Sequence changes in a minibinder against a Chitinophaga DUF302 protein

The target is a DUF302 domain-containing protein from Chitinophaga.

Target sequence: MKTDKINTVIDQPFEQVLTAARKAIVNNGFLLLHEINPQAILASHQIVIGPIRQLLFFHPAYMQQLLQADPNAVIEVPLKLVLREVDDHSTAVTYSDPVLQLQDYSGLETLGSELSQRVTALLKELL

Starting binder sequence: SENFDVDAELPAEVDEKLFMGYGAFFFDKAEENGIDPINDDEFMREMQDGFNKLKKAEAEKLAQ

Backbone model:
Amino acid sequence: MKTDKINTVIDQPFEQVLTAARKAIVNNGFLLLHEINPQAILASHQIVIGPIRQLLFFHPAYMQQLLQADPNAVIEVPLKLVLREVDDHSTAVTYSDPVLQLQDYSGLETLGSELSQRVTALLKELL
Amino acid sequence: SENFDVDAELPAEVDEKLFMGYGAFFFDKAEENGIDPINDDEFMREMQDGFNKLKKAEAEKLAQ
Repeated sequence: MKTDKINTVIDQPFEQVLTAARKAIVNNGFLLLHEINPQAILASHQIVIGPIRQLLFFHPAYMQQLLQADPNAVIEVPLKLVLREVDDHSTAVTYSDPVLQLQDYSGLETLGSELSQRVTALLKELL
Repeated sequence: SENFDVDAELPAEVDEKLFMGYGAFFFDKAEENGIDPINDDEFMREMQDGFNKLKKAEAEKLAQ
């Protein structure tokens, strides 16, 4: 089975990449729905880790298309971008390729391709 | 106070419910203005701001 996970490292500090990612998400046709902060979660349990952030994003128009084609695909959304500090001048970015996420659902090949193009454009704004 | 979610005053499942309801409003507003709701940067920023305000209002209701 092919992995749908894509990993890359950006030569910028975590907080700069985080700020850029929030902006890039909106600039590329997505609503930023949620952020999850595992660092803060573990800190409340006396476990210290480096910065990591999960950004959850999607769009009502895409949700409408997805539901019309195959409601079972709702489990694959919202899309997620994970940012993790590698060191004080670089940040790892991890996400799933929407083409591969949606390839097993009926009628979603075009949506998967468009979402992949939008996420790729989003990622280029961080580079 | 620190929490597990940056938008911490609202549970994730309530955010999803608001997202689905806000979608209908978003489409209607884009259609009224002749806007492609995905490709207009200013409209998308306005939509993000409106969604954030809606989430804040719901969080205030739940805190009562």

All structures and binding effects described here are predicted by computer, not measured in a laboratory.

1. Problem: The starting binder, the first baseline, has no reliably modelled position on the target, so Gln48 in its second helix has no assignable contacts. What does Q48V do? Solution: The change is predicted to weaken binding and is dropped. The mutant cannot be placed reliably either, so contacts offer no explanation.

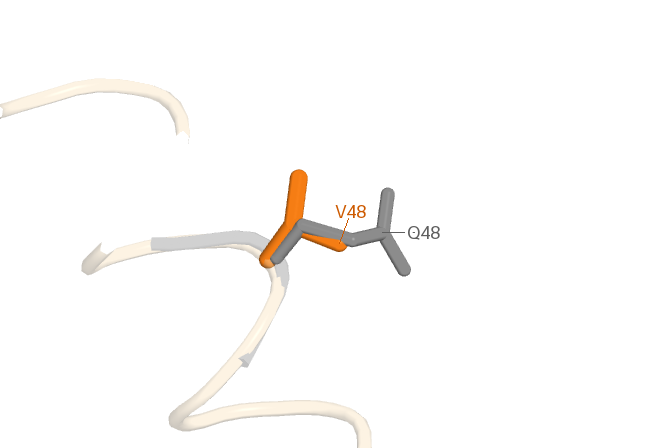
Q48V, with the old binder overlaid on the new pose, the old side chain gray and the new one orange; target residues, blue in close-ups, are too distant to appear here. The close-ups each come from a single predicted structure, whose polar contacts are dashed; the text goes by what most predictions agree on, which may be fewer bonds.

2. Problem: Binder Asp5 lies in a loop, with no established partner on the target. Does D5Y, exchanging an acid for an aromatic ring, matter? Solution: Predicted affinity stays about the same, and Asp5 remains. Where the binder sits is still uncertain.

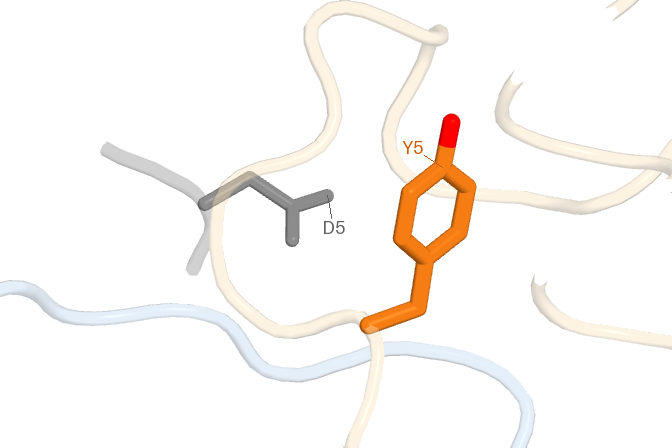
D5Y, with the old binder overlaid on the new pose and no target residue near enough to show.

3. Problem: F19Y adds a hydroxyl to Phe19 in the binder's first helix, whose contacts are likewise undefined. What follows? Solution: Binding is expected to be essentially unchanged, so the baseline stands. Without a dependable model of either complex, this says little about what the position prefers.

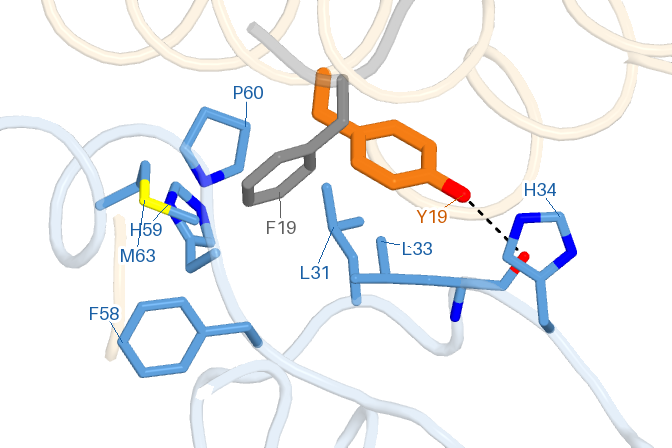
F19Y, shown with target Leu31, Leu33, His34, Phe58, His59, Pro60 and Met63.

4. Problem: Phe26, also in the binder's first helix, has no contacts that can be trusted. How does F26M fare? Solution: This mutant is expected to be a much stronger binder and becomes the baseline. It takes a defined position, with Met26 against target His59 and Pro60. A flexible side chain may fit where the rigid ring hinders docking.

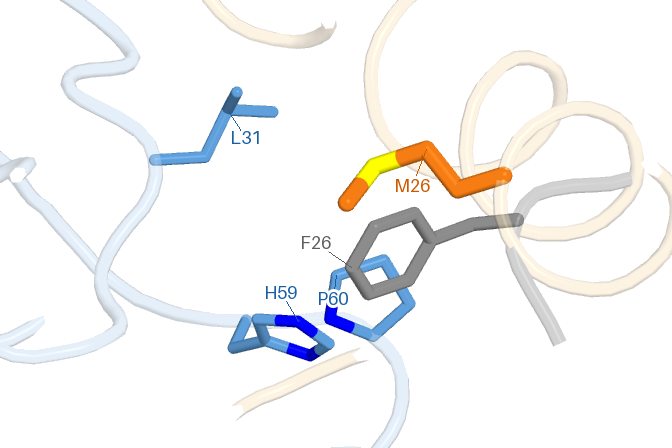
F26M, shown with target Leu31, His59 and Pro60.

5. Problem: Asp15, in the binder's first helix, rests against target His34 and hydrogen-bonds to it. What is the effect of D15L? Solution: The change is expected to enhance affinity and joins F26M in the baseline. Leu15 gives up the hydrogen bond but still lies against His34. Leucine probably covers the ring without the cost of stripping water from a charged group.

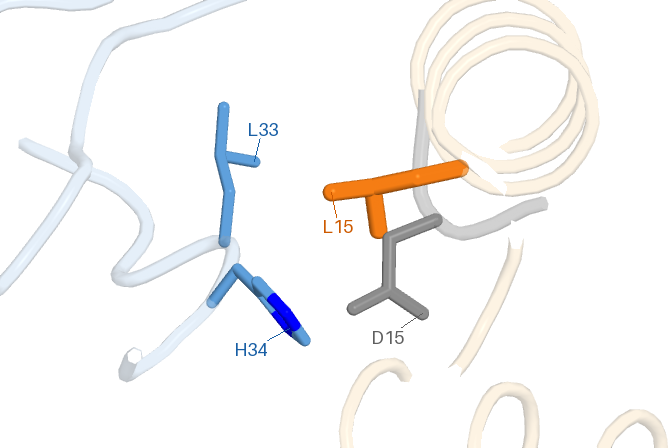
D15L beside target Leu33 and His34.

6. Problem: Binder Leu15 now contacts target His34. What happens when L15Y puts an aromatic ring there? Solution: A weaker binder is expected, so Leu15 stays. Tyr15 both touches and hydrogen-bonds to His34, as aspartate does. Since leucine outranks both, a nonpolar side chain of moderate size seems more valuable here than that bond.

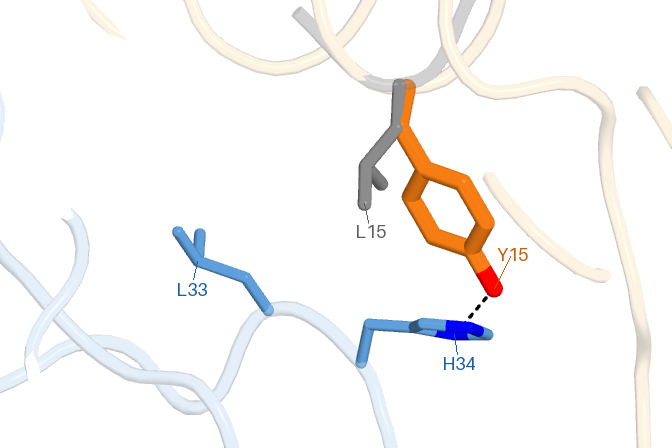
L15Y beside target Leu33 and His34.

7. Problem: Asn39, in the loop between the binder's helices, hydrogen-bonds to target Arg118. What does the negative charge of N39D do? Solution: It leaves predicted binding about level, and Asn39 is retained. Asp39 forms a salt bridge with Arg118, but the attraction may be offset by the cost of partly removing water from the charges.

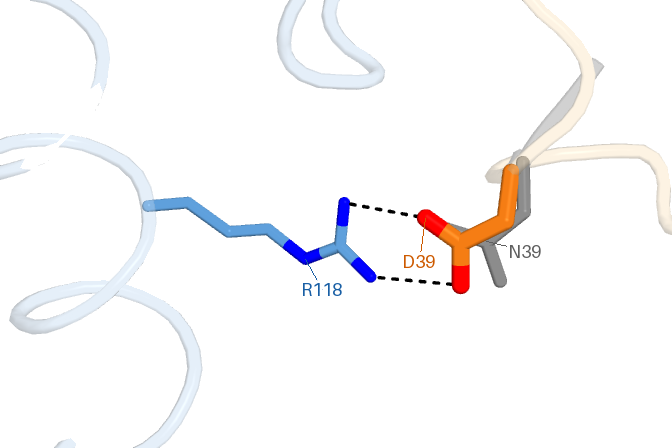
N39D, shown with target Arg118.

8. Problem: Phe27, in the binder's first helix, sits against target Pro60 and Ala61. How does the larger ring of F27W compare? Solution: It is predicted to weaken binding greatly and is not kept. Trp27 touches only Ala61, and binder Met44 leaves target Gly29 and Phe30, while binder Asp41 and Arg45 meet target Asn27 and Val26, respectively. These scattered shifts suggest that the extra bulk displaces the binder.

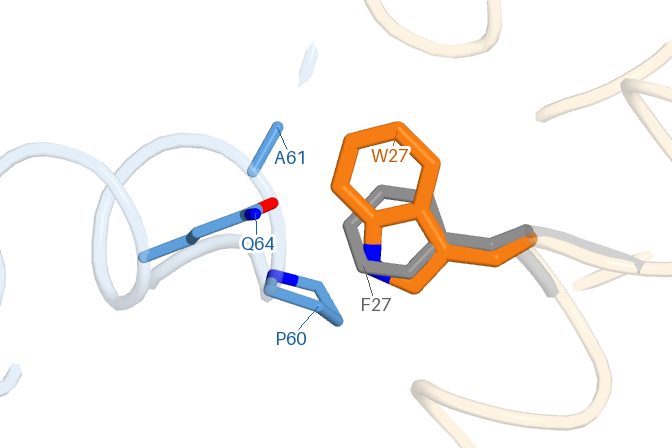
F27W near target Pro60, Ala61 and Gln64.

9. Problem: Phe51, in the binder's second helix, lies on target Leu31 and Leu33, both strand residues. What comes of F51Y? Solution: The change is expected to reduce affinity, and Phe51 stays. Tyr51 keeps those contacts and adds a hydrogen bond to the Leu33 backbone, while binder Phe4 reaches target Glu35. These gains do not explain the result, though burying a hydroxyl beside leucines may be costly.

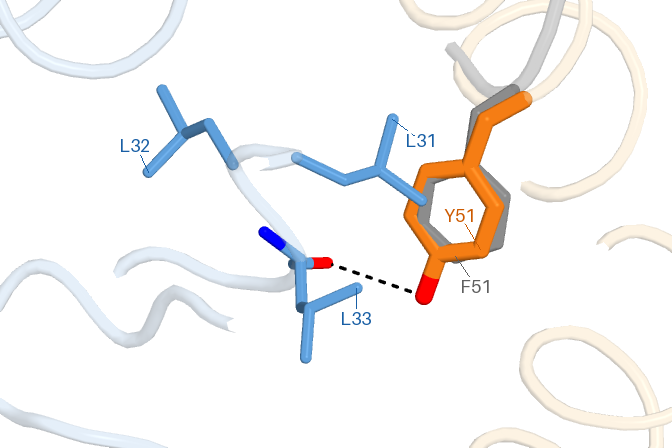
F51Y beside target Leu31, Leu32 and Leu33.

10. Problem: In the current baseline, binder Gln48 nestles against target Val26, Leu31 and Leu32 and hydrogen-bonds to the Leu32 backbone. What does Q48M do? Solution: This mutant is expected to be a far weaker binder and is set aside. It no longer has a reliable position on the target. Methionine is similar in size but lacks the amide, which suggests that the backbone bond helps anchor the second helix.

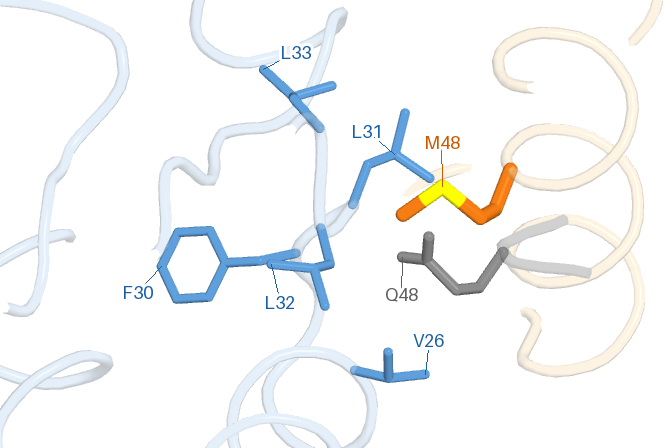
Q48M, shown with target Val26, Phe30, Leu31, Leu32 and Leu33.

11. Problem: Binder Phe27 still contacts target Pro60 and Ala61. How does the smaller, branched side chain of F27L compare? Solution: It is predicted to strengthen binding and enters the baseline. Leu27 keeps both partners and adds target Gln64. Binder Met47 takes over from Met26 on target His59 and Pro60, and binder Met44 trades target Leu31 for Val26. Less bulk may let the helices settle more comfortably.

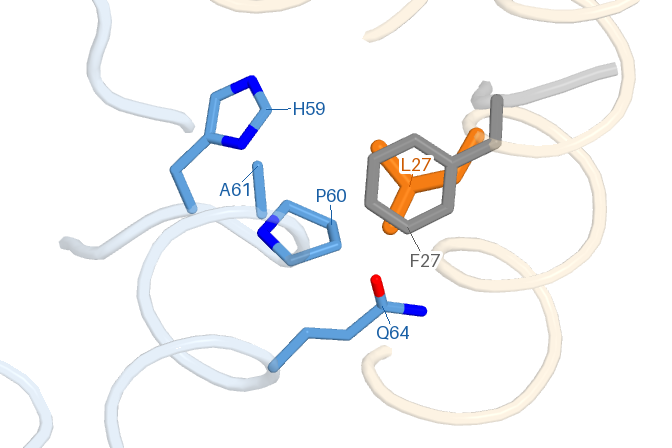
F27L near target His59, Pro60, Ala61 and Gln64.

12. Problem: Binder Gln48 retains its contacts with target Val26, Leu31 and Leu32, including the backbone hydrogen bond. What happens with another polar residue, in Q48H? Solution: The change is expected to reduce affinity sharply, so Gln48 remains. His48 touches Val26 and Leu31 but loses Leu32 and the bond, and binder Met44 loses target Val26. Valine, methionine and histidine all fall short, probably because none offers glutamine's combination of reach and hydrogen-bonding geometry.

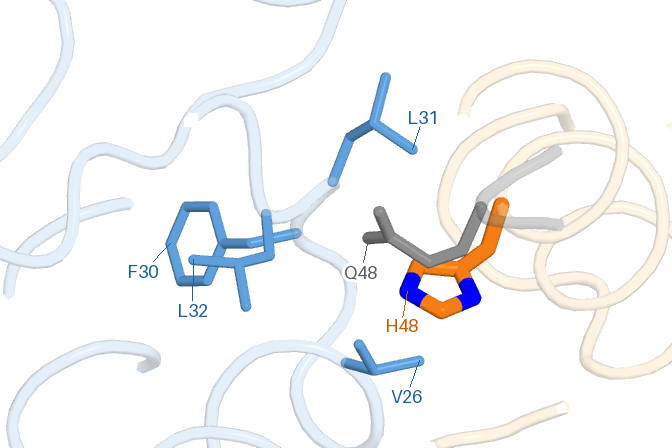
Q48H, shown with target Val26, Phe30, Leu31 and Leu32.

13. Problem: Ala8, in a binder loop, only grazes target His34. Does A8V make a difference? Solution: No appreciable shift in affinity is predicted, and the baseline keeps Ala8. Val8 makes similarly faint contact, so the position appears peripheral.

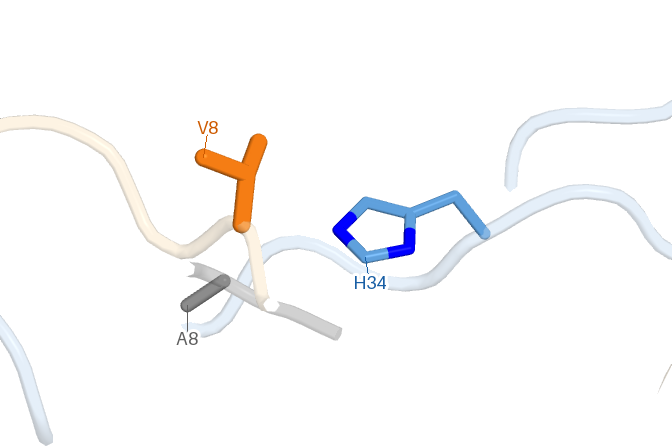
A8V near target His34.

14. Problem: Binder Leu27 meets target Pro60, Ala61 and Gln64. What does shortening it through L27A do? Solution: The mutant is expected to be a weaker binder, and Leu27 stays. Ala27 has no consistent contact with the target. Binder Met26 replaces Met47 on target His59 and Pro60, and binder Met44 returns from target Val26 to Leu31. Leucine seems to be the best-fitting size, with alanine too short and the aromatic rings too bulky.

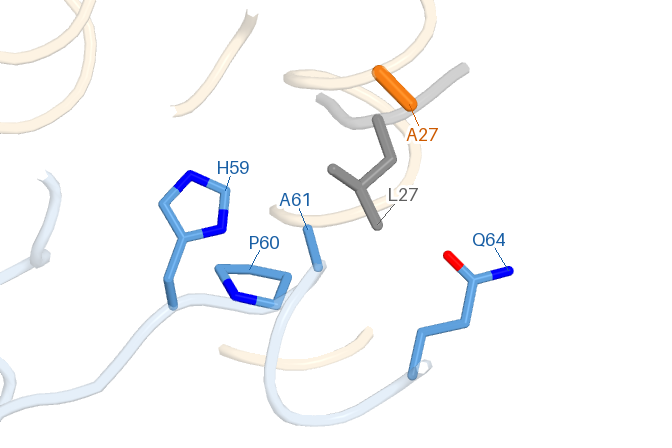
L27A near target His59, Pro60, Ala61 and Gln64.

15. Problem: Binder Phe19 now sits among target Leu31, Leu33, Phe58, His59, Pro60 and Met63. What does F19Y do on this baseline? Solution: Here it is predicted to weaken binding and is dropped. Tyr19 retains only Leu33, while binder Met20 loses target Met63 and binder Met47 loses target Pro60. This largely nonpolar pocket probably accommodates a hydroxyl poorly. The same change may be neutral in mutant 3 because that binder has no settled fit to disturb.

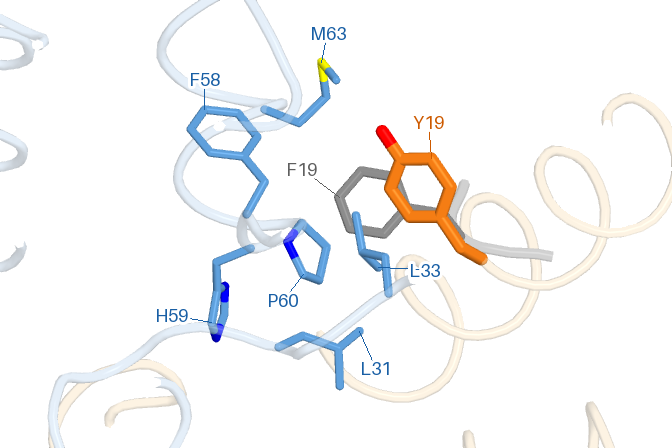
F19Y, shown with target Leu31, Leu33, Phe58, His59, Pro60 and Met63.

16. Problem: The ring of binder Phe51 covers target Leu31 and Leu33. How does an aliphatic replacement, F51L, fare? Solution: It is expected to reduce affinity, leaving the baseline as it is. Leu51 touches the same leucines, while target Leu31 gains binder Met47 and loses binder Phe19. Taken with the tyrosine result, this hints that the site prefers a broad, wholly nonpolar ring.

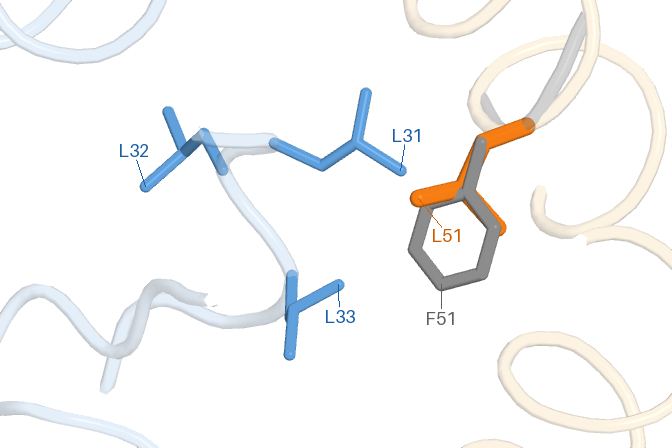
F51L beside target Leu31, Leu32 and Leu33.

17. Problem: Pro37, in the binder's connecting loop, hydrogen-bonds through its backbone to target His59. What is the effect of P37H? Solution: The change is predicted to weaken binding greatly and is not adopted. His37 keeps the bond and leans on target His59 and Ala61, binder Met26 gains target Leu31 and Pro60, and binder Arg45 hydrogen-bonds to target Asn27. However, binder Ile38, Met44 and Met47 lose target Ala61, Val26 and His59, respectively. Proline's rigidity may hold the loop in a shape that positions these neighbors.

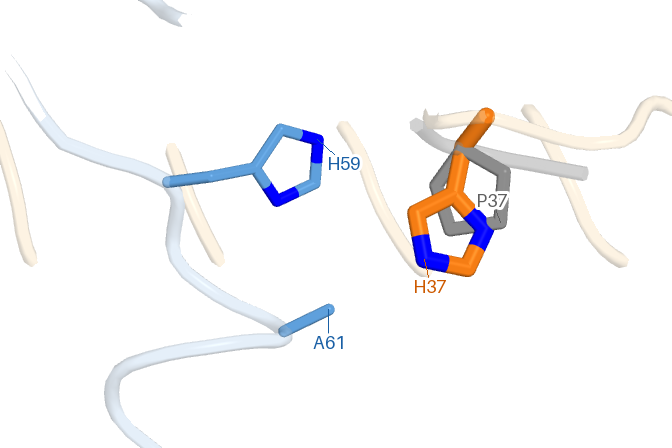
P37H beside target His59 and Ala61.

The best design overall is mutant 11, which carries D15L, F26M and F27L and is expected to be a much stronger binder than the start.

Final binder sequence: SENFDVDAELPAEVLEKLFMGYGAFMLDKAEENGIDPINDDEFMREMQDGFNKLKKAEAEKLAQ

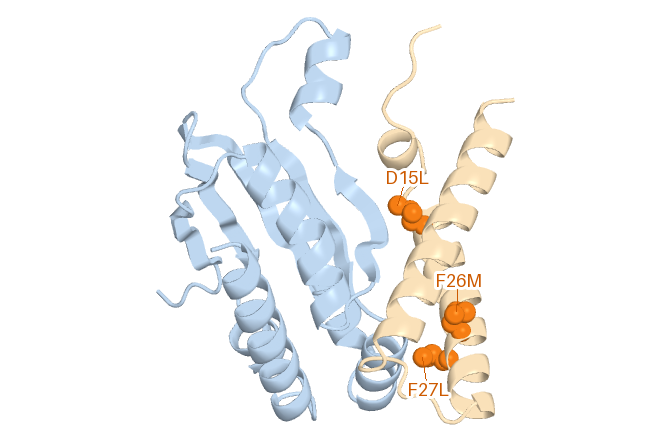
The final complex, with the target pale blue, the binder pale orange and the side chains that differ from the start as orange spheres.

Against this target, the predictions favor nonpolar coverage of its strand residues Leu31 and Leu33 and its stretch from Phe58 to Gln64. On the binder, that means phenylalanine at 19 and 51, leucine at 15 against target His34, and leucine at 27 against target Pro60, Ala61 and Gln64. Binder Met20, Ile38, Met44 and Met47 extend this surface, though no mutant tests them. Methionine is strongly favored over phenylalanine at 26, perhaps for the room it leaves, since it has no steady target contact in the final model.

The favored design also hydrogen-bonds to the target's backbone, from binder Gln48 to Leu32 and from the untested binder Lys55 to Leu33. It keeps Pro37 in its connecting loop, while either asparagine or aspartate at 39 can face target Arg118. The predictions argue against replacing binder Gln48 or Pro37, and against tyrosine at 15, 19 or 51, aspartate at 15, leucine at 51, and aromatic rings or alanine at 27. An added hydrogen bond or salt bridge is not enough by itself to improve predicted binding.